Researcher: The starting design is a 65-residue minibinder against a DUF3617 family protein from Pseudomonadota.

The target, possibly one domain of that protein: MLRNRSGLVAVTLFLLSSPAGADDLDVLQGKFAFNWHANPGRQKCVKVAGPLLTSFKSTGYRCDLTAQSNTSSGASARTCTEVKGQNPKEYLVFDTLRACERERKTQESNGEG

The starting design: LIKRIEKFKYEDGLASYETKIKRGGIFVEVTVSERAEVDSPEALERVRERLEARARERVEELLAQ

Structure prediction before any mutation:
Amino acid sequence: MLRNRSGLVAVTLFLLSSPAGADDLDVLQGKFAFNWHANPGRQKCVKVAGPLLTSFKSTGYRCDLTAQSNTSSGASARTCTEVKGQNPKEYLVFDTLRACERERKTQESNGEG
Amino acid sequence: LIKRIEKFKYEDGLASYETKIKRGGIFVEVTVSERAEVDSPEALERVRERLEARARERVEELLAQ
């Protein structure tokens, strides 16, 4: 009975692999996103389309379509994370502009830059 | 004051709970996981609650340093 019962995994090992299939990411088209690693007060939620969606489909990003994240405002969002960089971007992607702006404003009011 | 997102997954008998926090330019990511054979929604919820508590506890430890 030794298994990994209460192990803490402090390091997430990502298998460096291709992003989710490009067609699968079309479900994100028209949704709304902001980069929560940057100052929420210095940006607005943007529609996921055109260059941004193309970026999410590229090898420079990895999006998790298998689960949603709970956010501070209570809204659920999917994540698209920049693969490389010292301070990689991570977009929270919401179904509606209202949900996206509500979370962005919640993070702003929590005093985070 | 902390920006936080959290995610729970259960696949192939492996449950995991990921917490990501951004505070004043510092980024903390904690993932805890557990193999669990669950046979009911209630059992799954107990696993989720346990992992959530462990992840949040670890985050508080890291932030207190």

How does it sit?

Modeller: All structures and outcomes here are computed predictions, with nothing measured in a lab. The binder lays its first strand along the target, pairing the backbone of its E6 with target N70. Binder I5, K20, K22 and F27 gather around target W36, and K3 reaches both that loop and target Q107. Binder K7 and K9 form salt bridges with target D64, as K20 does with target E90.

Researcher: The first step is E29F/R58Y, in the binder's third strand and helix. Neither original residue has a steady target contact. What happens?

Modeller: The variant is predicted to bind worse, and its position on the target becomes uncertain. Trading surface charges for aromatic rings might disturb the binder itself, but the contacts offer no explanation. The starting design remains the parent sequence, the best so far and the basis for the next change.

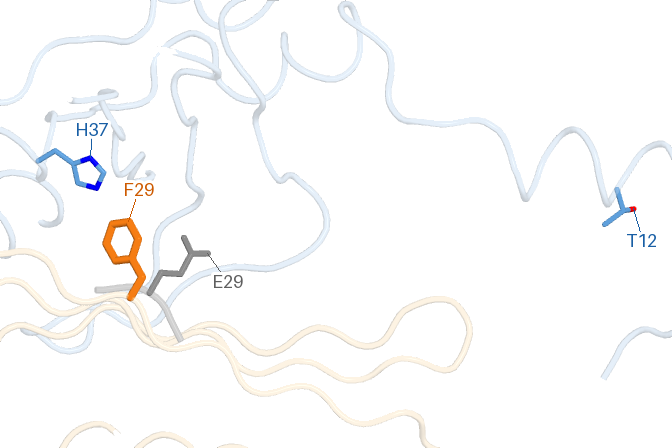
E29F near target T12 and H37, with the old side chain gray, the new one orange and target residues blue. Throughout, dashed lines are the polar contacts of just the one model drawn; the discussion ignores those that don't recur across predictions.

Researcher: What about L1T/I5F? L1, at the binder's tip, rests against target N110, while I5 nestles among target W36, S69 and L92.

Modeller: The modelled interaction gets much weaker, with no reliable placement. A phenylalanine ring may be too bulky for the space isoleucine fills, though L1T could contribute too.

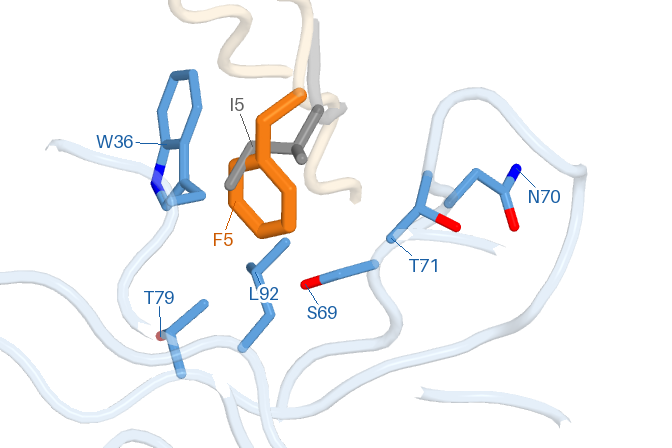
I5F with target W36, S69, N70, T71, T79 and L92.

Researcher: And I21V, in the second strand, where isoleucine only grazes target W36?

Modeller: Predicted binding is about the same, so the parent sequence stays. Valine still grazes W36, and probably suits the strand equally well because both side chains are beta-branched. Binder L1 gains a backbone hydrogen bond with target N110, while K3 loses its bond to target A38.

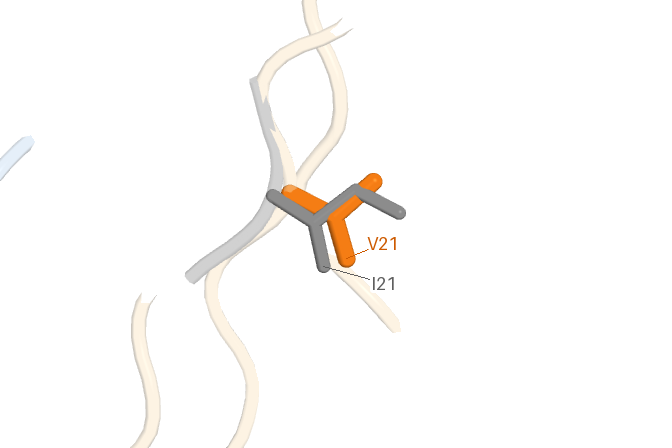
I21V, with the old binder laid onto the new pose and no target residue close enough to draw.

Researcher: Next is K20V/E34V. K20 lies against target W36 and pairs with target E90; E34, in the third strand, has no lasting contact.

Modeller: This pair is predicted to bind far worse, and no clear pose emerges. Valine has neither the reach nor the charge to pair with E90, a plausible cause, although E34V is not separated from it.

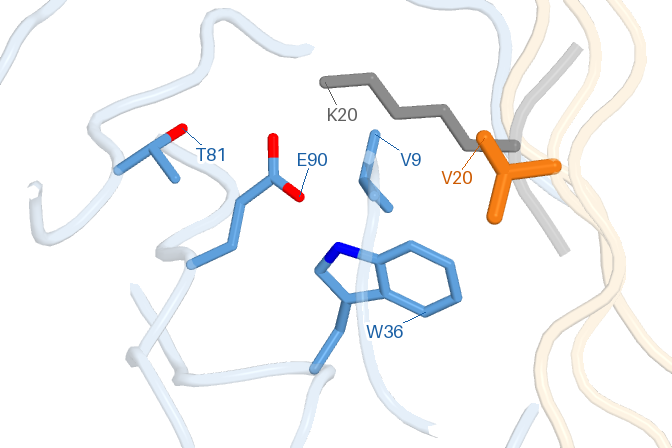
K20V with target V9, W36, T81 and E90.

Researcher: How does F8R fare? That first-strand phenylalanine just brushes target A67.

Modeller: The modelled interaction weakens. Arginine only skims target A67 and N70. Elsewhere, binder K3 loses its hydrogen bonds to the backbone of target W36 and A38, and K22 trades packing against target H37 for a bond to its backbone. Perhaps the ring helps support the binder's strand.

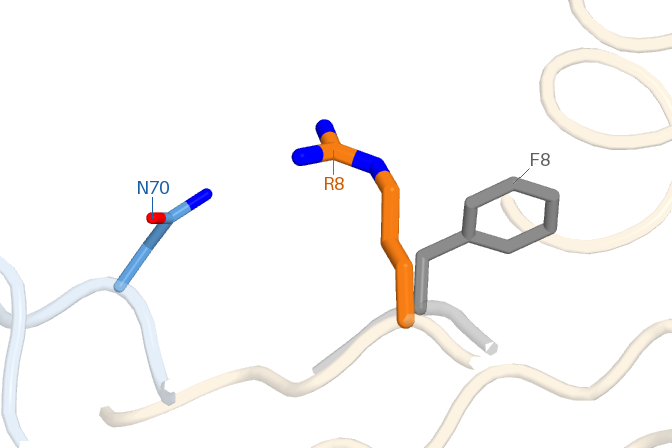
F8R beside target N70.

Researcher: What does R58Q do, at that helix position with no steady target contact?

Modeller: It leaves predicted binding essentially unchanged and is not kept. Glutamine makes no steady contact either, so the charge here seems dispensable. Binder K3 again lets go of target A38, apparently at little cost.

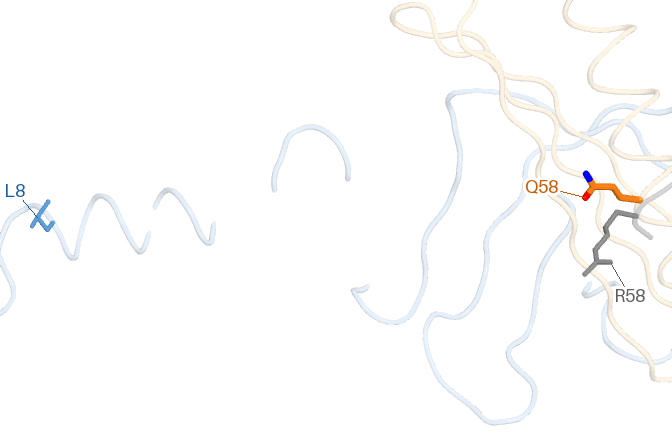
R58Q near target L8.

Researcher: Then F8Y/K20R, with F8 lightly touching target A67 and K20 meeting target W36 and E90?

Modeller: It is predicted to bind worse, without a dependable pose. Both changes are conservative. Arginine keeps the charge, but its broad, flat end may fit poorly between W36 and E90, or tyrosine's hydroxyl may be unwelcome. The step cannot distinguish them.

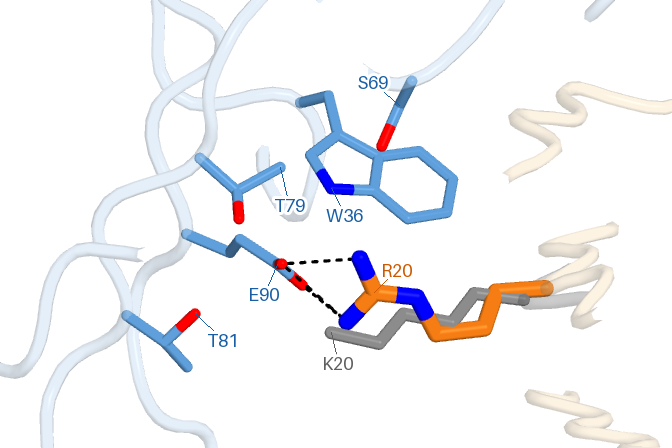
K20R with target W36, S69, T79, T81 and E90.

Researcher: Consider K9S. On the target, this lysine forms a salt bridge with D64, hydrogen-bonds to T66 and leans on A67.

Modeller: The modelled interaction gets weaker and the placement becomes doubtful. Serine is short and uncharged, so it probably cannot anchor this end of the strand to D64.

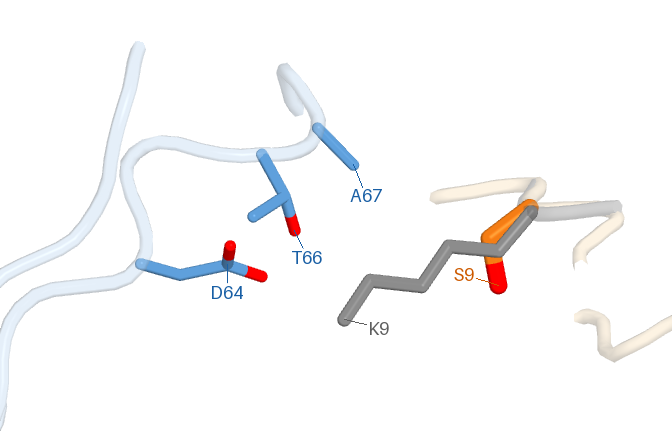
K9S with target D64, T66 and A67.

Researcher: What of L1H/I5F, replacing the leucine against target N110 and the isoleucine among target W36, S69 and L92?

Modeller: Predicted binding is far worse, and the binder finds no convincing position. I5F has now fared badly with different partners at position 1. That strengthens the suspicion of crowding, though it never appears alone.

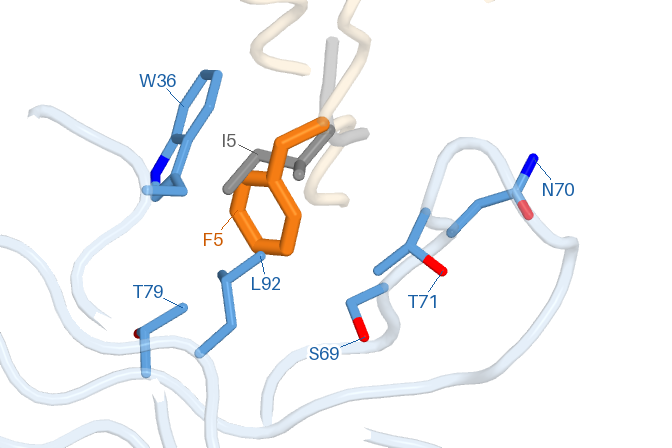
I5F amid target W36, S69, N70, T71, T79 and L92.

Researcher: And K20M/R58M? K20 has its contacts with target W36 and E90, while R58 has none that persist.

Modeller: The modelled interaction becomes much weaker, leaving the pose unresolved. Methionine resembles lysine's greasy stem without its charged tip. Since position 58 tolerates glutamine, losing the E90 salt bridge is the likelier cause. Still, the arginine variant also suffered, so shape may matter alongside charge.

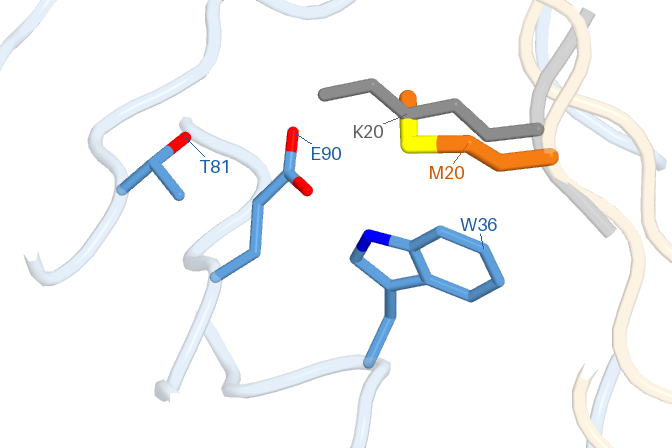
K20M with target W36, T81 and E90.

Researcher: Now F8E/E11T. These first-strand residues make only glancing contact, F8 with target A67 and E11 with target T66.

Modeller: That variant is predicted to bind much worse, with no trustworthy pose. Such faint contacts hardly explain it. Every replacement of F8 so far comes with a loss, consistent with a structural role, but only F8R isolates the position.

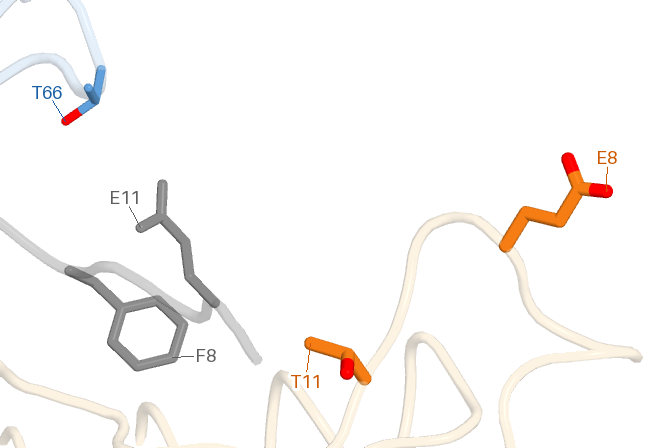
E11T and F8E near target T66, with the variant laid onto the earlier design's pose.

Researcher: What happens with E6G/R23Y? E6 pairs through its backbone with target N70, and R23, in the second strand, just reaches target E112.

Modeller: The modelled interaction is weaker. Glycine keeps the N70 bond, tyrosine has no steady contact, and binder K22 gains a bond to the backbone of target H37. Glycine's flexibility may loosen the strand, or the lost charge near E112 may matter.

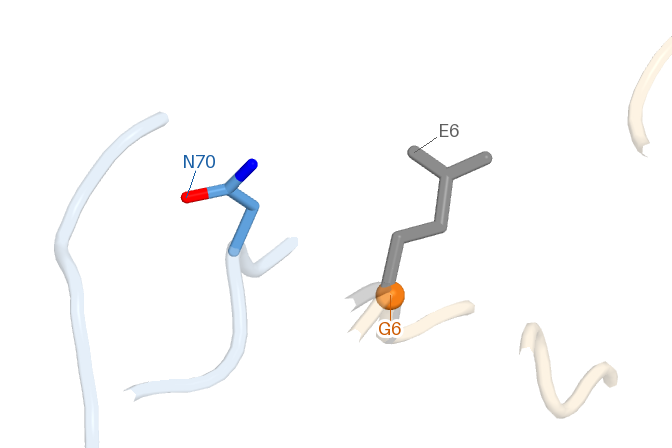
E6G beside target N70.

Researcher: How about K3S? That lysine hydrogen-bonds to the backbone of target W36, A38 and G113, and lies against W36, Q107 and E112.

Modeller: It is predicted to bind far better, and becomes the parent sequence. Serine itself only rests against target Q107, but its neighbours adjust. Binder R4 now pairs backbone to backbone with target S72, I2 bonds to target N110, and K22 bonds to the backbone of target W36. Binder I5 and K22 give up packing on target S69 and H37, respectively. The long lysine may have been propping the strand away from a closer fit, despite its own contacts.

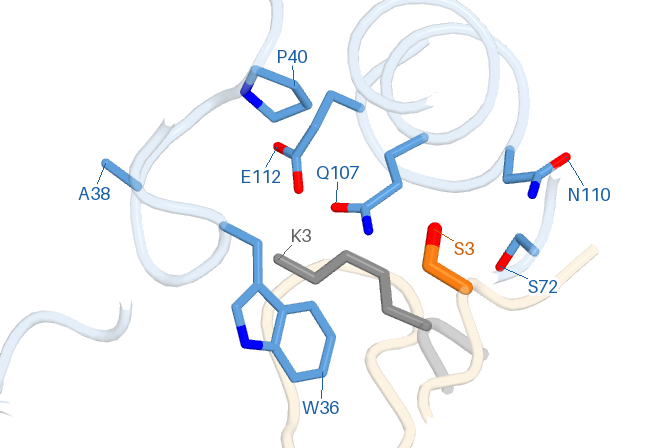
K3S with target W36, A38, P40, S72, Q107, N110 and E112.

Researcher: From there, L1K/V59A? L1 sits against target N110, and V59, in the helix, has no steady target contact.

Modeller: The modelled interaction gets stronger, so both changes join the parent sequence. Lysine still lies against N110 and alanine stays out of the interface. Farther along, binder K7 now presses against target D64 and hydrogen-bonds to target T79. Lysine may suit an exposed tip better than leucine, but neither change can take the credit alone.

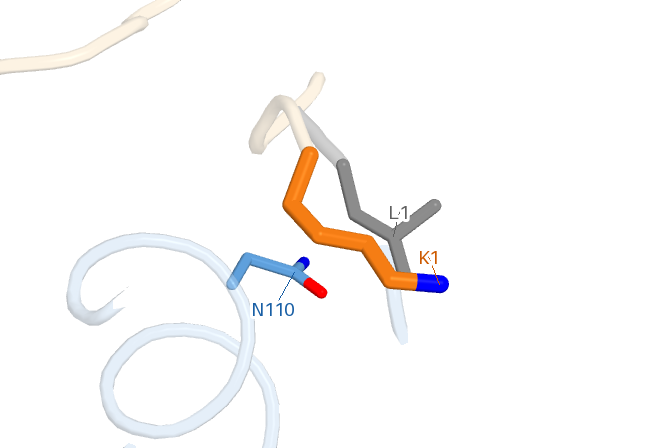
L1K beside target N110.

Researcher: Next comes S3K/I21T. In this parent sequence, S3 touches target Q107 and hydrogen-bonds to target N110, while I21 skims target W36.

Modeller: Predicted binding gets far worse and the binder shifts. Lysine lies against target Q107, N110 and E112, and threonine has no steady contact. Binder R4 loses its backbone bonds to target S72, and K7 its packing against D64. This fits the idea that a long residue at position 3 obstructs strand pairing, although I21T may add to the loss.

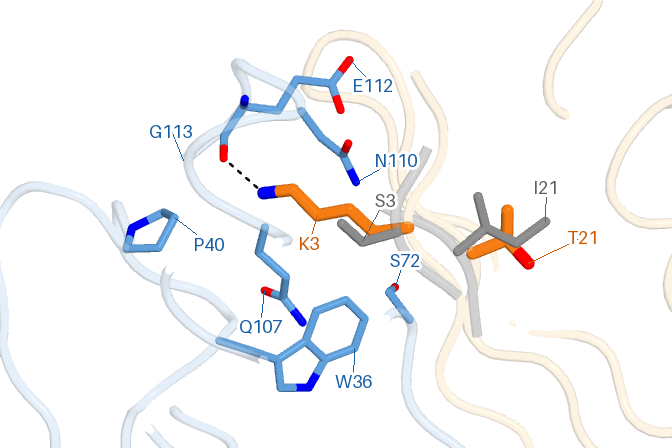
S3K and I21T with target W36, P40, S72, Q107, N110, E112 and G113, the old binder laid onto the new pose.

Researcher: And I5L/K9E? I5 now sits among target W36, T71 and L92, and K9 holds target D64, T66 and A67.

Modeller: This one is predicted to bind worse. Leucine keeps W36 and L92, touching S69 instead of T71, but glutamate merely brushes A67. Binder K7 loses its bond to target T79 and its packing against D64 and S69, while binder G24 gains a bond to target E112. An acid near D64 is probably repelled, which agrees with K9S in favouring a positive charge here. Leucine's own effect is unclear.

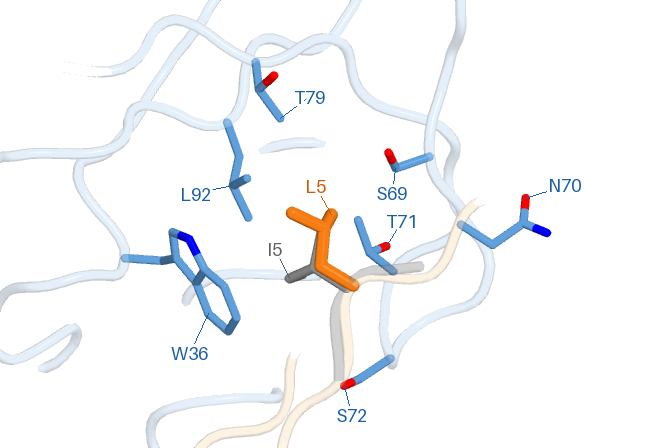
I5L with target W36, S69, N70, T71, S72, T79 and L92.

Researcher: What about K7F/K22L? K7 pairs with target D64, bonds to T79 and lies along A67 and S69. K22 rests on target W36, bonding to its backbone and to Q107.

Modeller: The modelled interaction weakens sharply, and no pose is well supported. Neither hydrophobic side chain can make lysine's polar bonds, so either or both could be responsible.

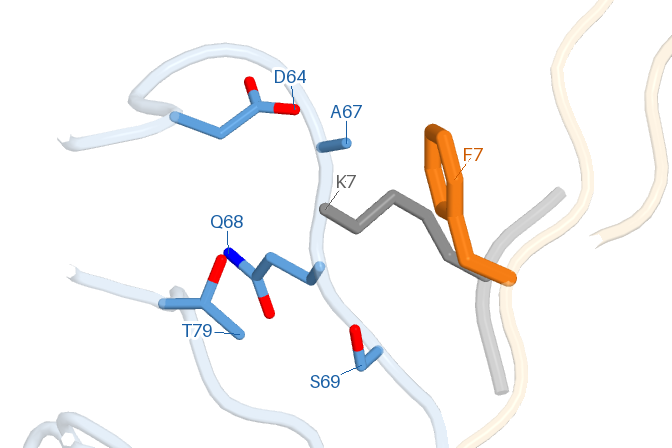
K7F with target D64, A67, Q68, S69 and T79.

Researcher: And K7H alone, replacing that same lysine between target D64 and T79?

Modeller: It is predicted to bind much worse. Histidine only grazes target A67, Q68 and S69, and binder K9 also loses its hold on D64, T66 and A67. Shorter and mostly neutral, histidine probably cannot replace the salt bridge, and this end of the strand appears to loosen as a unit.

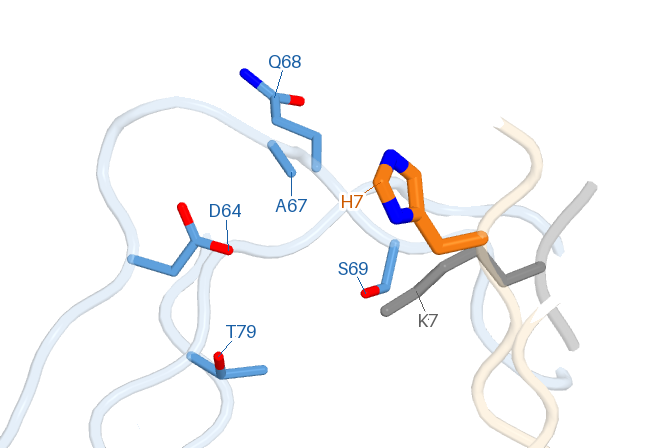
K7H with target D64, A67, Q68, S69 and T79.

Researcher: Which design comes out best overall?

Modeller: The one carrying L1K/K3S/V59A. It is predicted to bind far better than the start, with a confidently modelled interface.

Its sequence: KISRIEKFKYEDGLASYETKIKRGGIFVEVTVSERAEVDSPEALERVRERLEARARERAEELLAQ

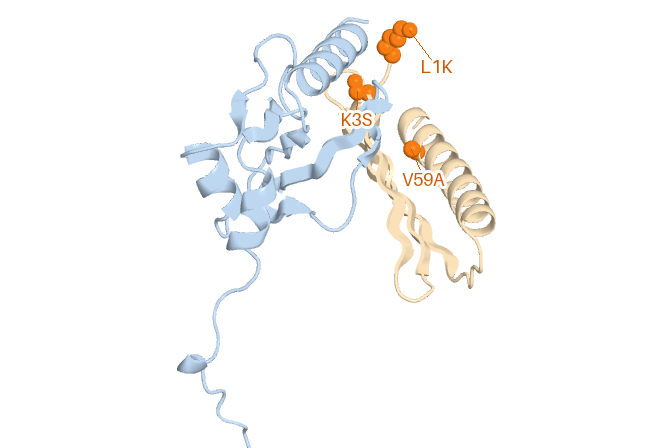
The whole final complex, with the target pale blue, the binder pale orange and side chains that differ from the start as orange spheres.

Researcher: So what does this target want from a binder?

Modeller: The predictions favour a strand whose backbone, at binder positions 4 and 6, pairs with target S72 and N70. A small serine at position 3, beside target Q107 and N110, seems to permit that fit. They also favour lysines at 7 and 9 facing target D64, the clearest side-chain requirements because each is changed alone.

Around target W36, the best design has isoleucine at 5, phenylalanine at 27 and lysines at 20 and 22, which offer greasy stems to the ring and polar tips to target E90 and Q107. That evidence is softer, since position 27 is never varied and the others change only in pairs. The predictions argue for keeping binder F8, and against a long residue at 3, an aromatic ring at 5, or neutral or acidic replacements for the lysines facing D64 and E90.